Interviewer: Our 88-residue minibinder covers a sheet face, nearby loops and a helical edge of the DUF4136 domain-containing protein from Phenylobacterium glaciei.

The target is: MVAALGAICLLAGCAIQPPTIDVSVSGFVAAEFSPTLQHAVVPFDAEQANDLQFAEASEEVQRALVKAGLQVATSAERPDVGVFVDYGIGSPRTETSVVSLPIWGQTGVASSTTTGYLSPTGAISAVTTNTPSYGVVGADSVPVSTTVYDRYVMLSGFDLNRYAKSKEVKRFWQIKITSSGSSGDLRLIIPYMLNAAVPYLGKSTGKAVTVVLSQDDANAEYLRTGVALPPK

The starting binder is: SFEEIEKLLEELEELYEEYKEMIENGEEISEEFLEKYKKKLSELNDKFVKLIMSDEPVDDEMVYRLAKLKAKRLSIEKALKEQEEKNN

Predicted complex (target, then binder):
């Protein structure tokens, strides 16, 4: 049985495209910030410094900073900007929505064939055969419930030199990155959130900007692994 | 709200001080204590996530305090695990 490719996709519940991730990015930068300053990711305290999830996130942030064109201090360099990383995921919540499902049915008659016969007495007999046409004839409203996780990453760049001199806490920049979606795996999602934020690191956005990524985004995988993925 | 987040921050900070006193006094840490801390931390985290998802400004001190309390949970978990290994 051969079916049209489009019909097969509809019937099979086709997943032709990978799901997308919507990421909201909001950033601001102080006037005294220079992108030539040397950055380093800094833990809040010793407990965070020993956390494996933080170590993983720290490497991903460093790669994002480099990809954004910001300077990351080597082990031999003194950093000017301490980058504090905070991330979290909320308890799952339920979103209920209504979807409209097409109802398929006969939309009309695609063709008609009439065959007539003339009897020996002159009477006329005819038979009409119709070929139906099919399509969407209506819609049904169906409630659906989905599990949603709210996720955030917040990065803040602080002036380490001013703090060293005077203990004054001065922020050069901050970026707030948020996403809502079906994955409860924050470790999986952080690289995608960071990738969405790369163009805005150390910059002001004014209002929040929405960035849409596919879940197989190669740039997000680079942030996670440090290794470029082979071409598909 | 902001007031609810501040209250939970203070409660967790007090729980961490209780933990420090237990350690200093050589007292054993119970799994019940850790679960109490984790429950309050989860409640605080959910309220903070709602605040972050909104367009409301977030105070840097609040972010710093929450991040420390998340990290302190790891310290408590480590201490309980080490305590259980000694008792076995």
């Amino acid at each position: 049985m051969v079916a049209a490719l489009g019909a097969i996709c509809l019937l099979a519940g086709c997943a032709i495209q990978p799901p997308t991730i919507d990421v909201s990015v909001s950033g601001f930068v102080a006037a005294e910030f220079s992108p030539t300053l040397q950055h380093a990711v800094v833990p809040f305290d010793a407990e965070q410094a020993n956390d494996l999830q933080f170590a993983e996130a720290s490497e991903e942030v460093q790669r994002a900073l480099v990809k954004a064109g910001l300077q990351v201090a080597t082990s031999a360099e003194r950093p000017d900007v301490g980058v504090f990383v905070d991330y979290g995921i909320g308890s799952p919540r339920t979103e209920t929505s209504v979807v409209s499902l097409p109802i398929w049915g006969q939309t009309g008659v695609a063709s008609s064939t009439t065959t007539g016969y003339l009897s020996p007495t002159g009477a006329i007999s005819a038979v009409t055969t119709n070929t139906p046409s099919y399509g969407v004839v209506g819609a049904d409203s169906v409630p659906v419930s989905t599990t949603v996780y709210d996720r955030y990453v917040m990065l803040s760049g602080f002036d380490l030199n001013r703090y060293a001199k005077s203990k004054e806490v001065k922020r050069f920049w901050q970026i707030k990155i948020t996403s809502s979606g079906s994955s409860g795996d924050l470790r999986l999602i952080i690289p995608y959130m960071l990738n969405a934020a790369v163009p805005y690191l150390g910059k002001s956005t004014g209002k929040a900007v929405t960035v849409v990524l596919s879940q197989d985004d190669a740039n997000a995988e680079y942030l996670r692994t440090g290794v470029a993925l082979p071409p598909k | 709200s902001f007031e609810e987040i501040e209250k939970l921050l203070e409660e967790l900070e007090e729980l961490y001080e209780e933990y420090k006193e237990m350690i200093e006094n050589g007292e054993e840490i119970s799994e019940e204590f850790l679960e109490k801390y984790k429950k309050k931390l989860s409640e605080l985290n959910d309220k903070f996530v709602k605040l972050i998802m909104s367009d409301e400004p977030v105070d840097d001190e609040m972010v710093y305090r929450l991040a420390k309390l998340k990290a302190k949970r790891l310290s408590i978990e480590k201490a309980l695990k080490e305590q259980e290994e000694k008792n076995n």

How do they meet?

Designer: Binder helix 2 lies against target Y152 and M154, while helix 3 reaches target F44 and D86. All structures and binding outcomes here are computed, not measured.

Interviewer: Is the F48L candidate worse at binding than the starting design?

Designer: Yes, it's predicted to be worse. On helix 2, F48 rests against target Y152, which leucine hardly reaches. The larger ring probably fills that space better.

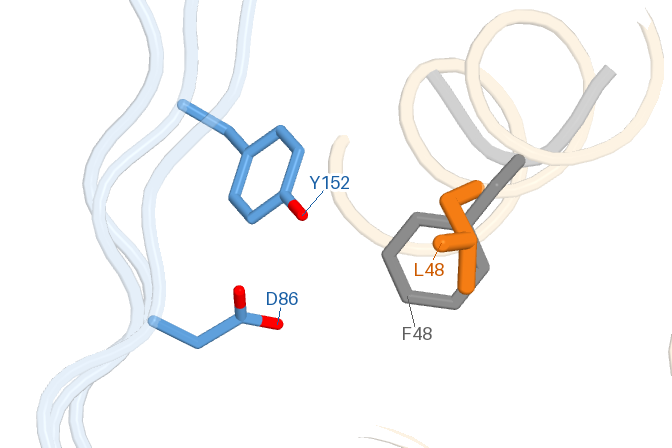
F48L beside target D86 and Y152, with the old side chain gray, the new one orange and target residues blue. Throughout, dashed lines are the polar contacts of just the one model drawn; a bond that most other predictions lack is treated as absent in the text.

Interviewer: Would the binder bind better or worse after E56D/A71Q/K72N?

Designer: Worse, the prediction suggests. Loop position 56 grazes target K176 either way. On helix 3, Q71 trades target E47 for F44, and N72 loses the salt bridge to target D45, though binder K68 picks one up. Binder L74 and S75 also lose packing, and no single swap can be blamed.

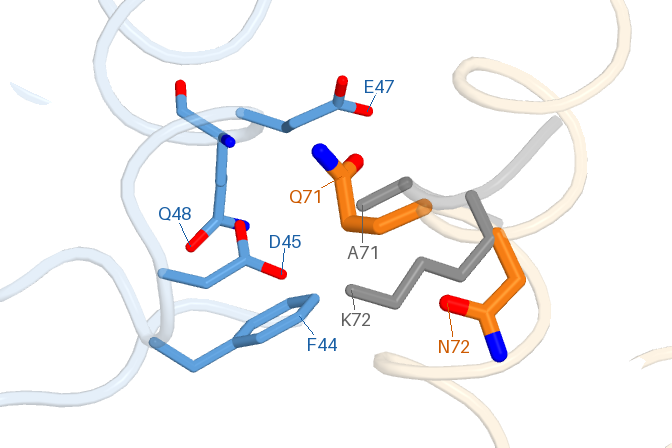
A71Q/K72N near target F44, D45, E47 and Q48.

Interviewer: Good or bad for binding: D46S/D60F/A67K?

Designer: Bad, as modelled. On helix 2, S46 loses the hydrogen bonds to target S91. On helix 3, F60 abandons target R171 and Q174 for a largely aromatic patch, while K67 takes over binder K70's salt bridge to target D86. The added packing may not repay the lost polar contacts.

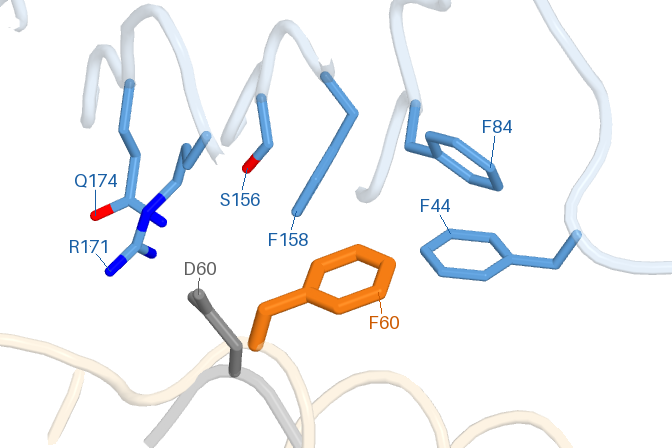
D60F among target F44, F84, F158, R171 and Q174.

Interviewer: Is this a worse binder after K78R?

Designer: No, it's expected to bind about the same. This helix 3 lysine has no lasting contact, and arginine only brushes target E47. The starting design remains the running best.

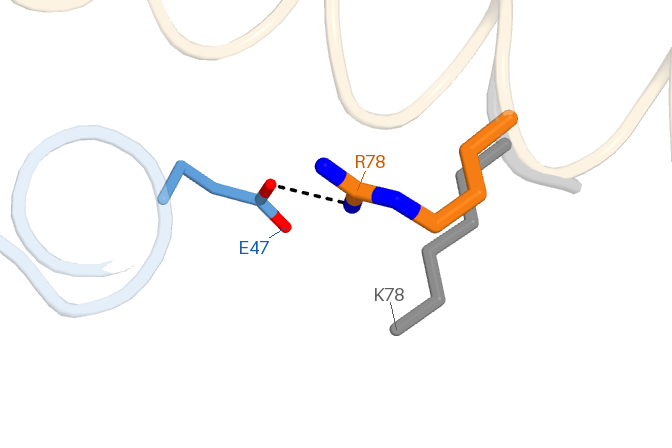
K78R near target E47.

Interviewer: Is the M53Q/A67M/A71S candidate worse at binding than the running best?

Designer: No, it's predicted to be better, and all three swaps carry forward. M67 reaches beyond target F44 to F84 and D86, plausibly filling space alanine leaves empty. S71 hydrogen-bonds to target D45, while Q53 on helix 2 gives up most of its contact with target D150 and T178. The binder also shifts, so credit belongs to the set.

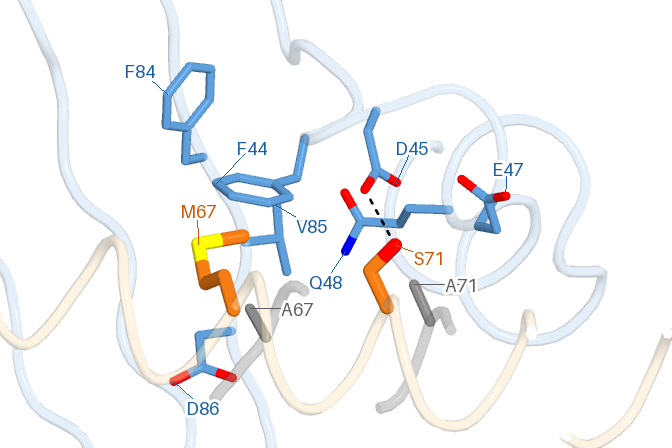
A67M/A71S with target F44, D45, F84 and D86.

Interviewer: Would it bind better or worse after V49Y/I52Y/P57Y?

Designer: Worse, by the prediction. On helix 2, Y49 and Y52 add hydrogen bonds to target S180 and D86, and loop Y57 still meets target F28. But binder F48 loses its packing against target Y152 and M154, so the bulky rings may disrupt the existing fit.

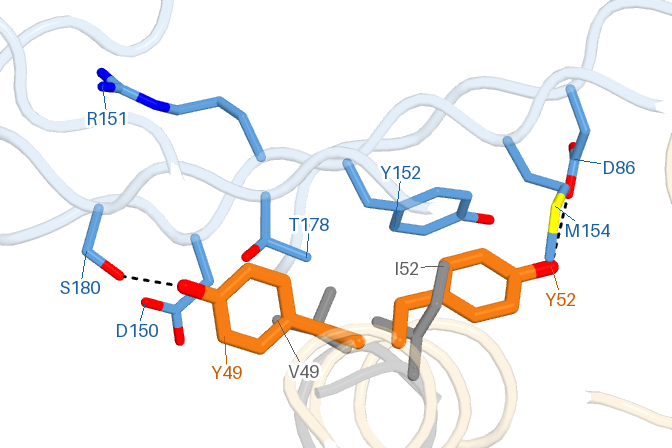
V49Y/I52Y with target D86, Y152, M154 and S180.

Interviewer: Good or bad for binding: E56A?

Designer: Neither, as computed, so E56 stays. Its hydrogen bond to target K176 uses the binder's backbone, which alanine supplies too.

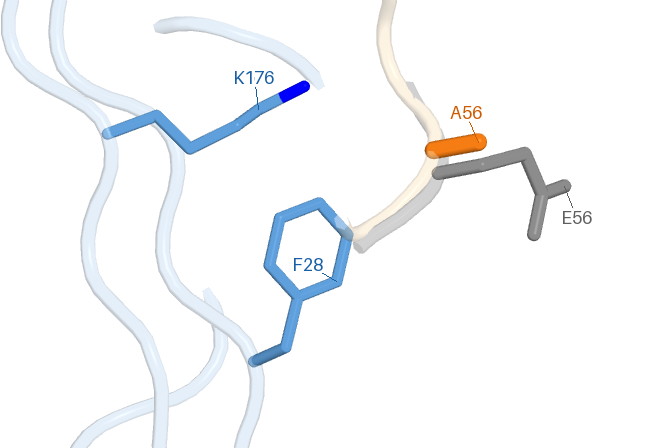
E56A near target F28 and K176.

Interviewer: Does L74F make it a worse binder than the running best?

Designer: No, predicted binding is about the same, and leucine stays. On helix 3, the ring keeps contact with target E47 but loses D51. This acidic edge seems to offer a larger hydrophobic group little.

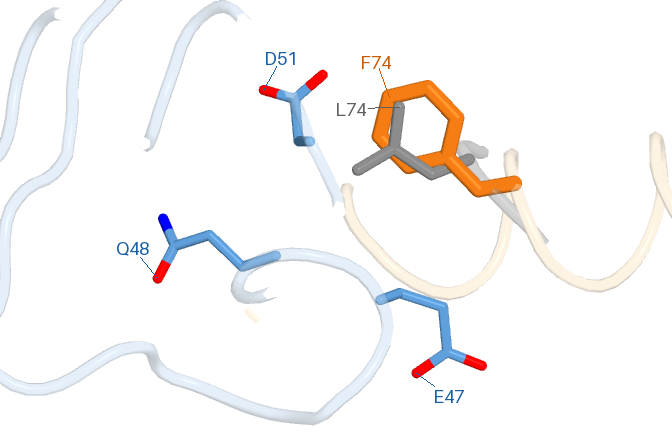
L74F beside target E47, Q48 and D51.

Interviewer: Is the N45P/F48L/V58N candidate worse at binding?

Designer: Yes, far worse in the prediction. Binder L48 and loop N58 both lose target M154, although N58 keeps its backbone hydrogen bonds. P45 still touches target I89, but proline may strain helix 2. Their shares of the damage can't be separated.

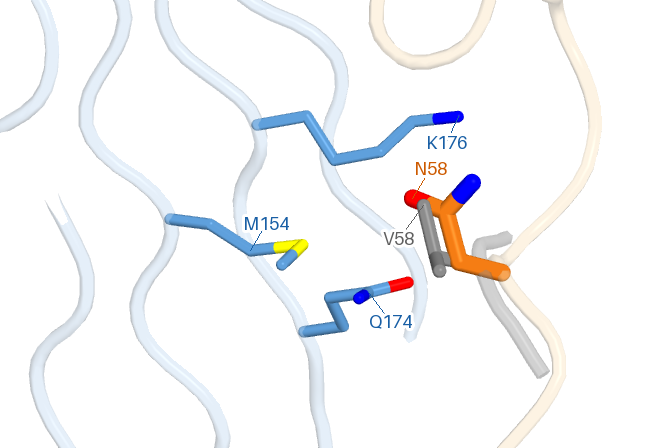
V58N with target M154, Q174 and K176.

Interviewer: Would binding be better or worse after D60L?

Designer: Worse, going by the model. Leucine lies against target V169 and R171, but loses target F158 and the salt bridge to R171. That charge pairing probably matters.

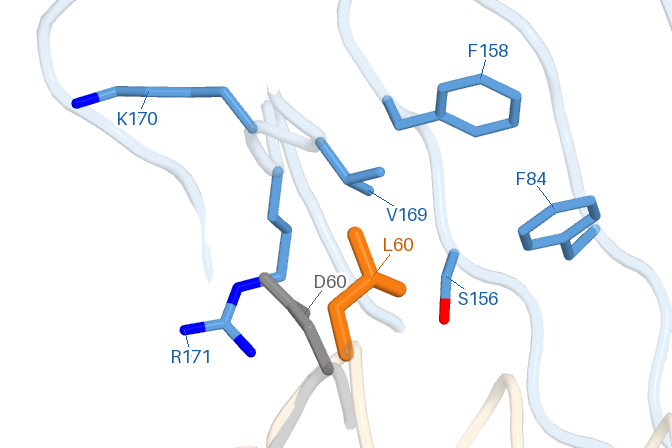
D60L near target F158, V169 and R171.

Interviewer: Is Q53G good or bad for binding?

Designer: Neither, by the prediction. Glutamine only skims target T178, so glycine has little contact to lose. Q53 stays.

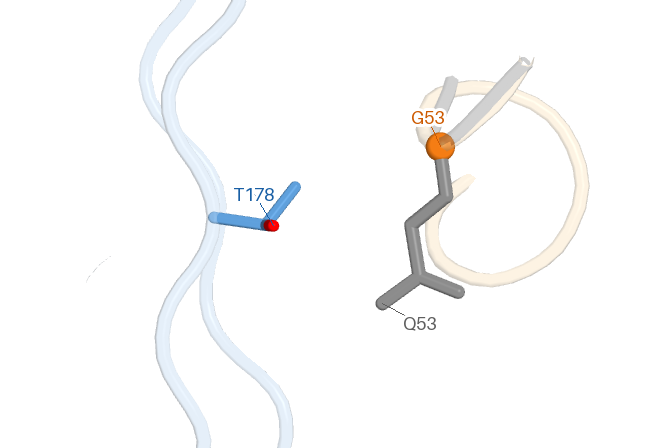
Q53G beside target T178.

Interviewer: Is it a worse binder after S42Q than the running best is?

Designer: No, it's predicted to bind better, and becomes the running best. This helix 2 position exchanges a hydrogen bond to target S91 for one to the backbone of target I89. Glutamine's longer reach may allow a better-placed bond at the strand.

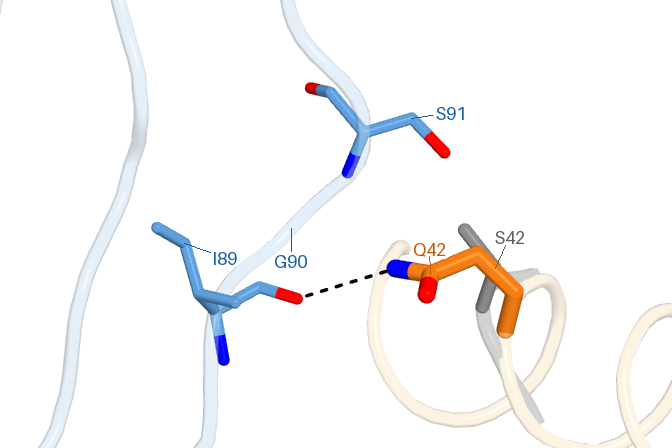
S42Q with target I89, G90 and S91.

Interviewer: Is the F48Y candidate worse at binding than that?

Designer: Yes, it's computed to be worse. Tyrosine keeps target Y152 and hydrogen-bonds to target D86, but binder positions 48 and 52 both lose target M154, and binder M67 loses target F84. Accommodating the hydroxyl seems to cost more than the bond returns.

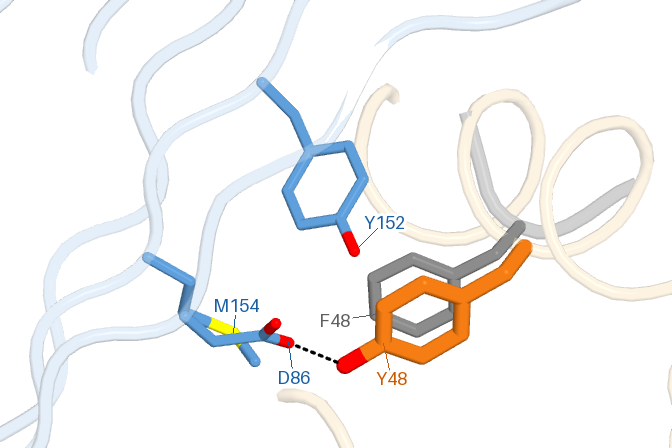
F48Y among target D86, Y152 and M154.

Interviewer: Would it bind better or worse after I52V/V58I/Y64F?

Designer: Neither, predicted binding is similar, so they aren't kept. V52 trades target M154 for T178, I58 adds target K176, and F64 on helix 3 adds target F84, F158 and V169. The backbone bonds persist, and the extra contacts bring no clear gain.

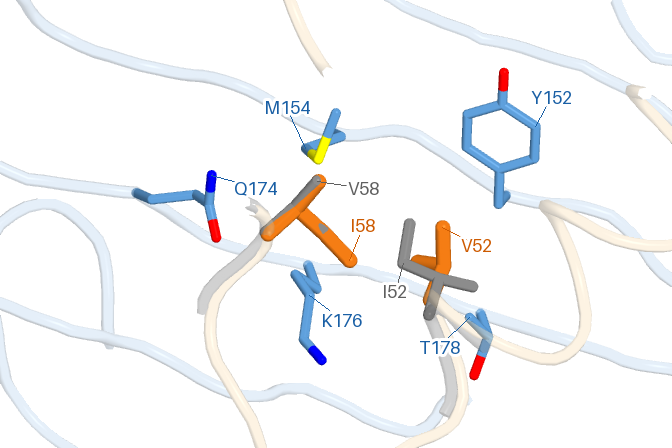
I52V/V58I with target Y152, M154, K176 and T178.

Interviewer: Good or bad for binding: V63I?

Designer: Neither good nor bad, as modelled. Both side chains reach from helix 3 to target M154, and the extra carbon finds no new partner. Valine stays.

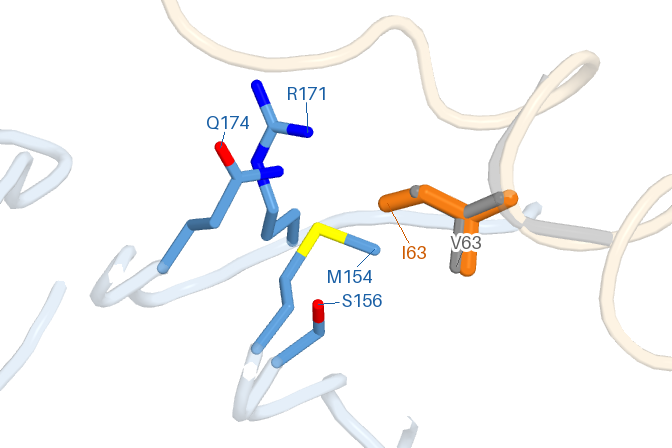
V63I near target M154, S156, R171 and Q174.

Interviewer: Is this a worse binder after S54Y/D55W/L66M?

Designer: No, it's expected to bind about the same, and the running best stands. Binder positions 54 and 56 lose their backbone bonds to target K176, while W55 and Q53 gain bonds to that residue, perhaps compensating. On helix 3, position 66 stays at the fringe of target D86 and Y152.

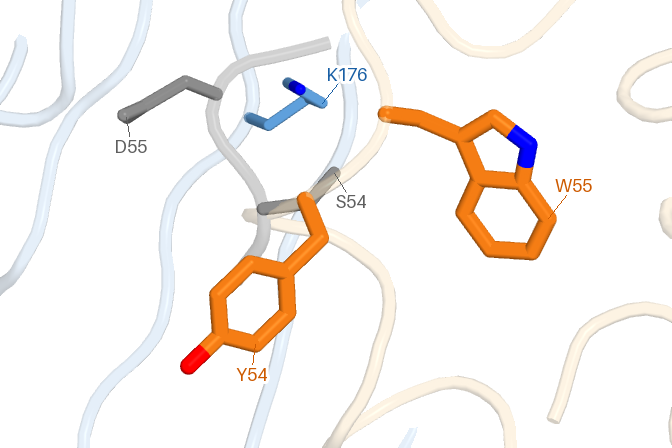
S54Y/D55W near target K176, with the old binder overlaid on the new pose.

Interviewer: Which design comes out best overall?

Designer: The one carrying S42Q/M53Q/A67M/A71S. It's predicted to bind far better than the start, with a confidently modelled interface.

Its sequence is: SFEEIEKLLEELEELYEEYKEMIENGEEISEEFLEKYKKKLQELNDKFVKLIQSDEPVDDEMVYRLMKLKSKRLSIEKALKEQEEKNN

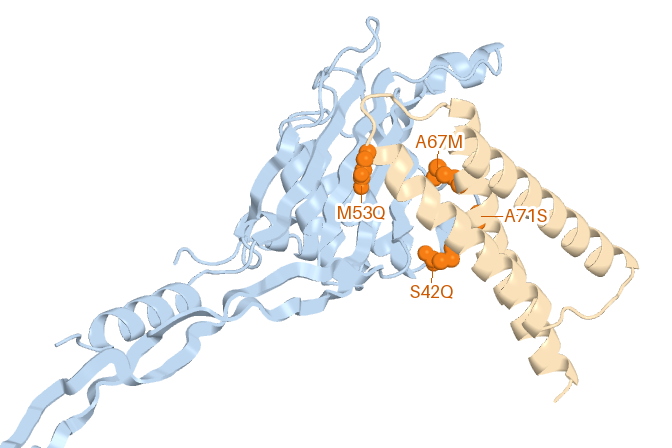
The final complex, with the target pale blue, the binder pale orange and side chains changed from the start as orange spheres.

Interviewer: What does this target want from a binder?

Designer: The predictions favor a snug hydrophobic center, with binder F48, V49, I52, V58 and V63 covering target Y152 and M154. Position 48 prefers phenylalanine to leucine or tyrosine, while 52, 58 and 63 tolerate the valine and isoleucine exchanges tried. Near target F44 and D45, they favor a long nonpolar M67 and a small polar S71, as a set with Q53.

Around that center, they favor glutamine at binder position 42 reaching the target backbone, and aspartate at 60 facing target R171. Binder D46 against target S91, binder K70 against target D86 and the loop's backbone bonds also look worth preserving. Grouped swaps suggest, less certainly, avoiding proline in helix 2, a polar residue at 58 and several added tyrosines at once. New hydrogen bonds appear to be a poor trade when they cost the central packing.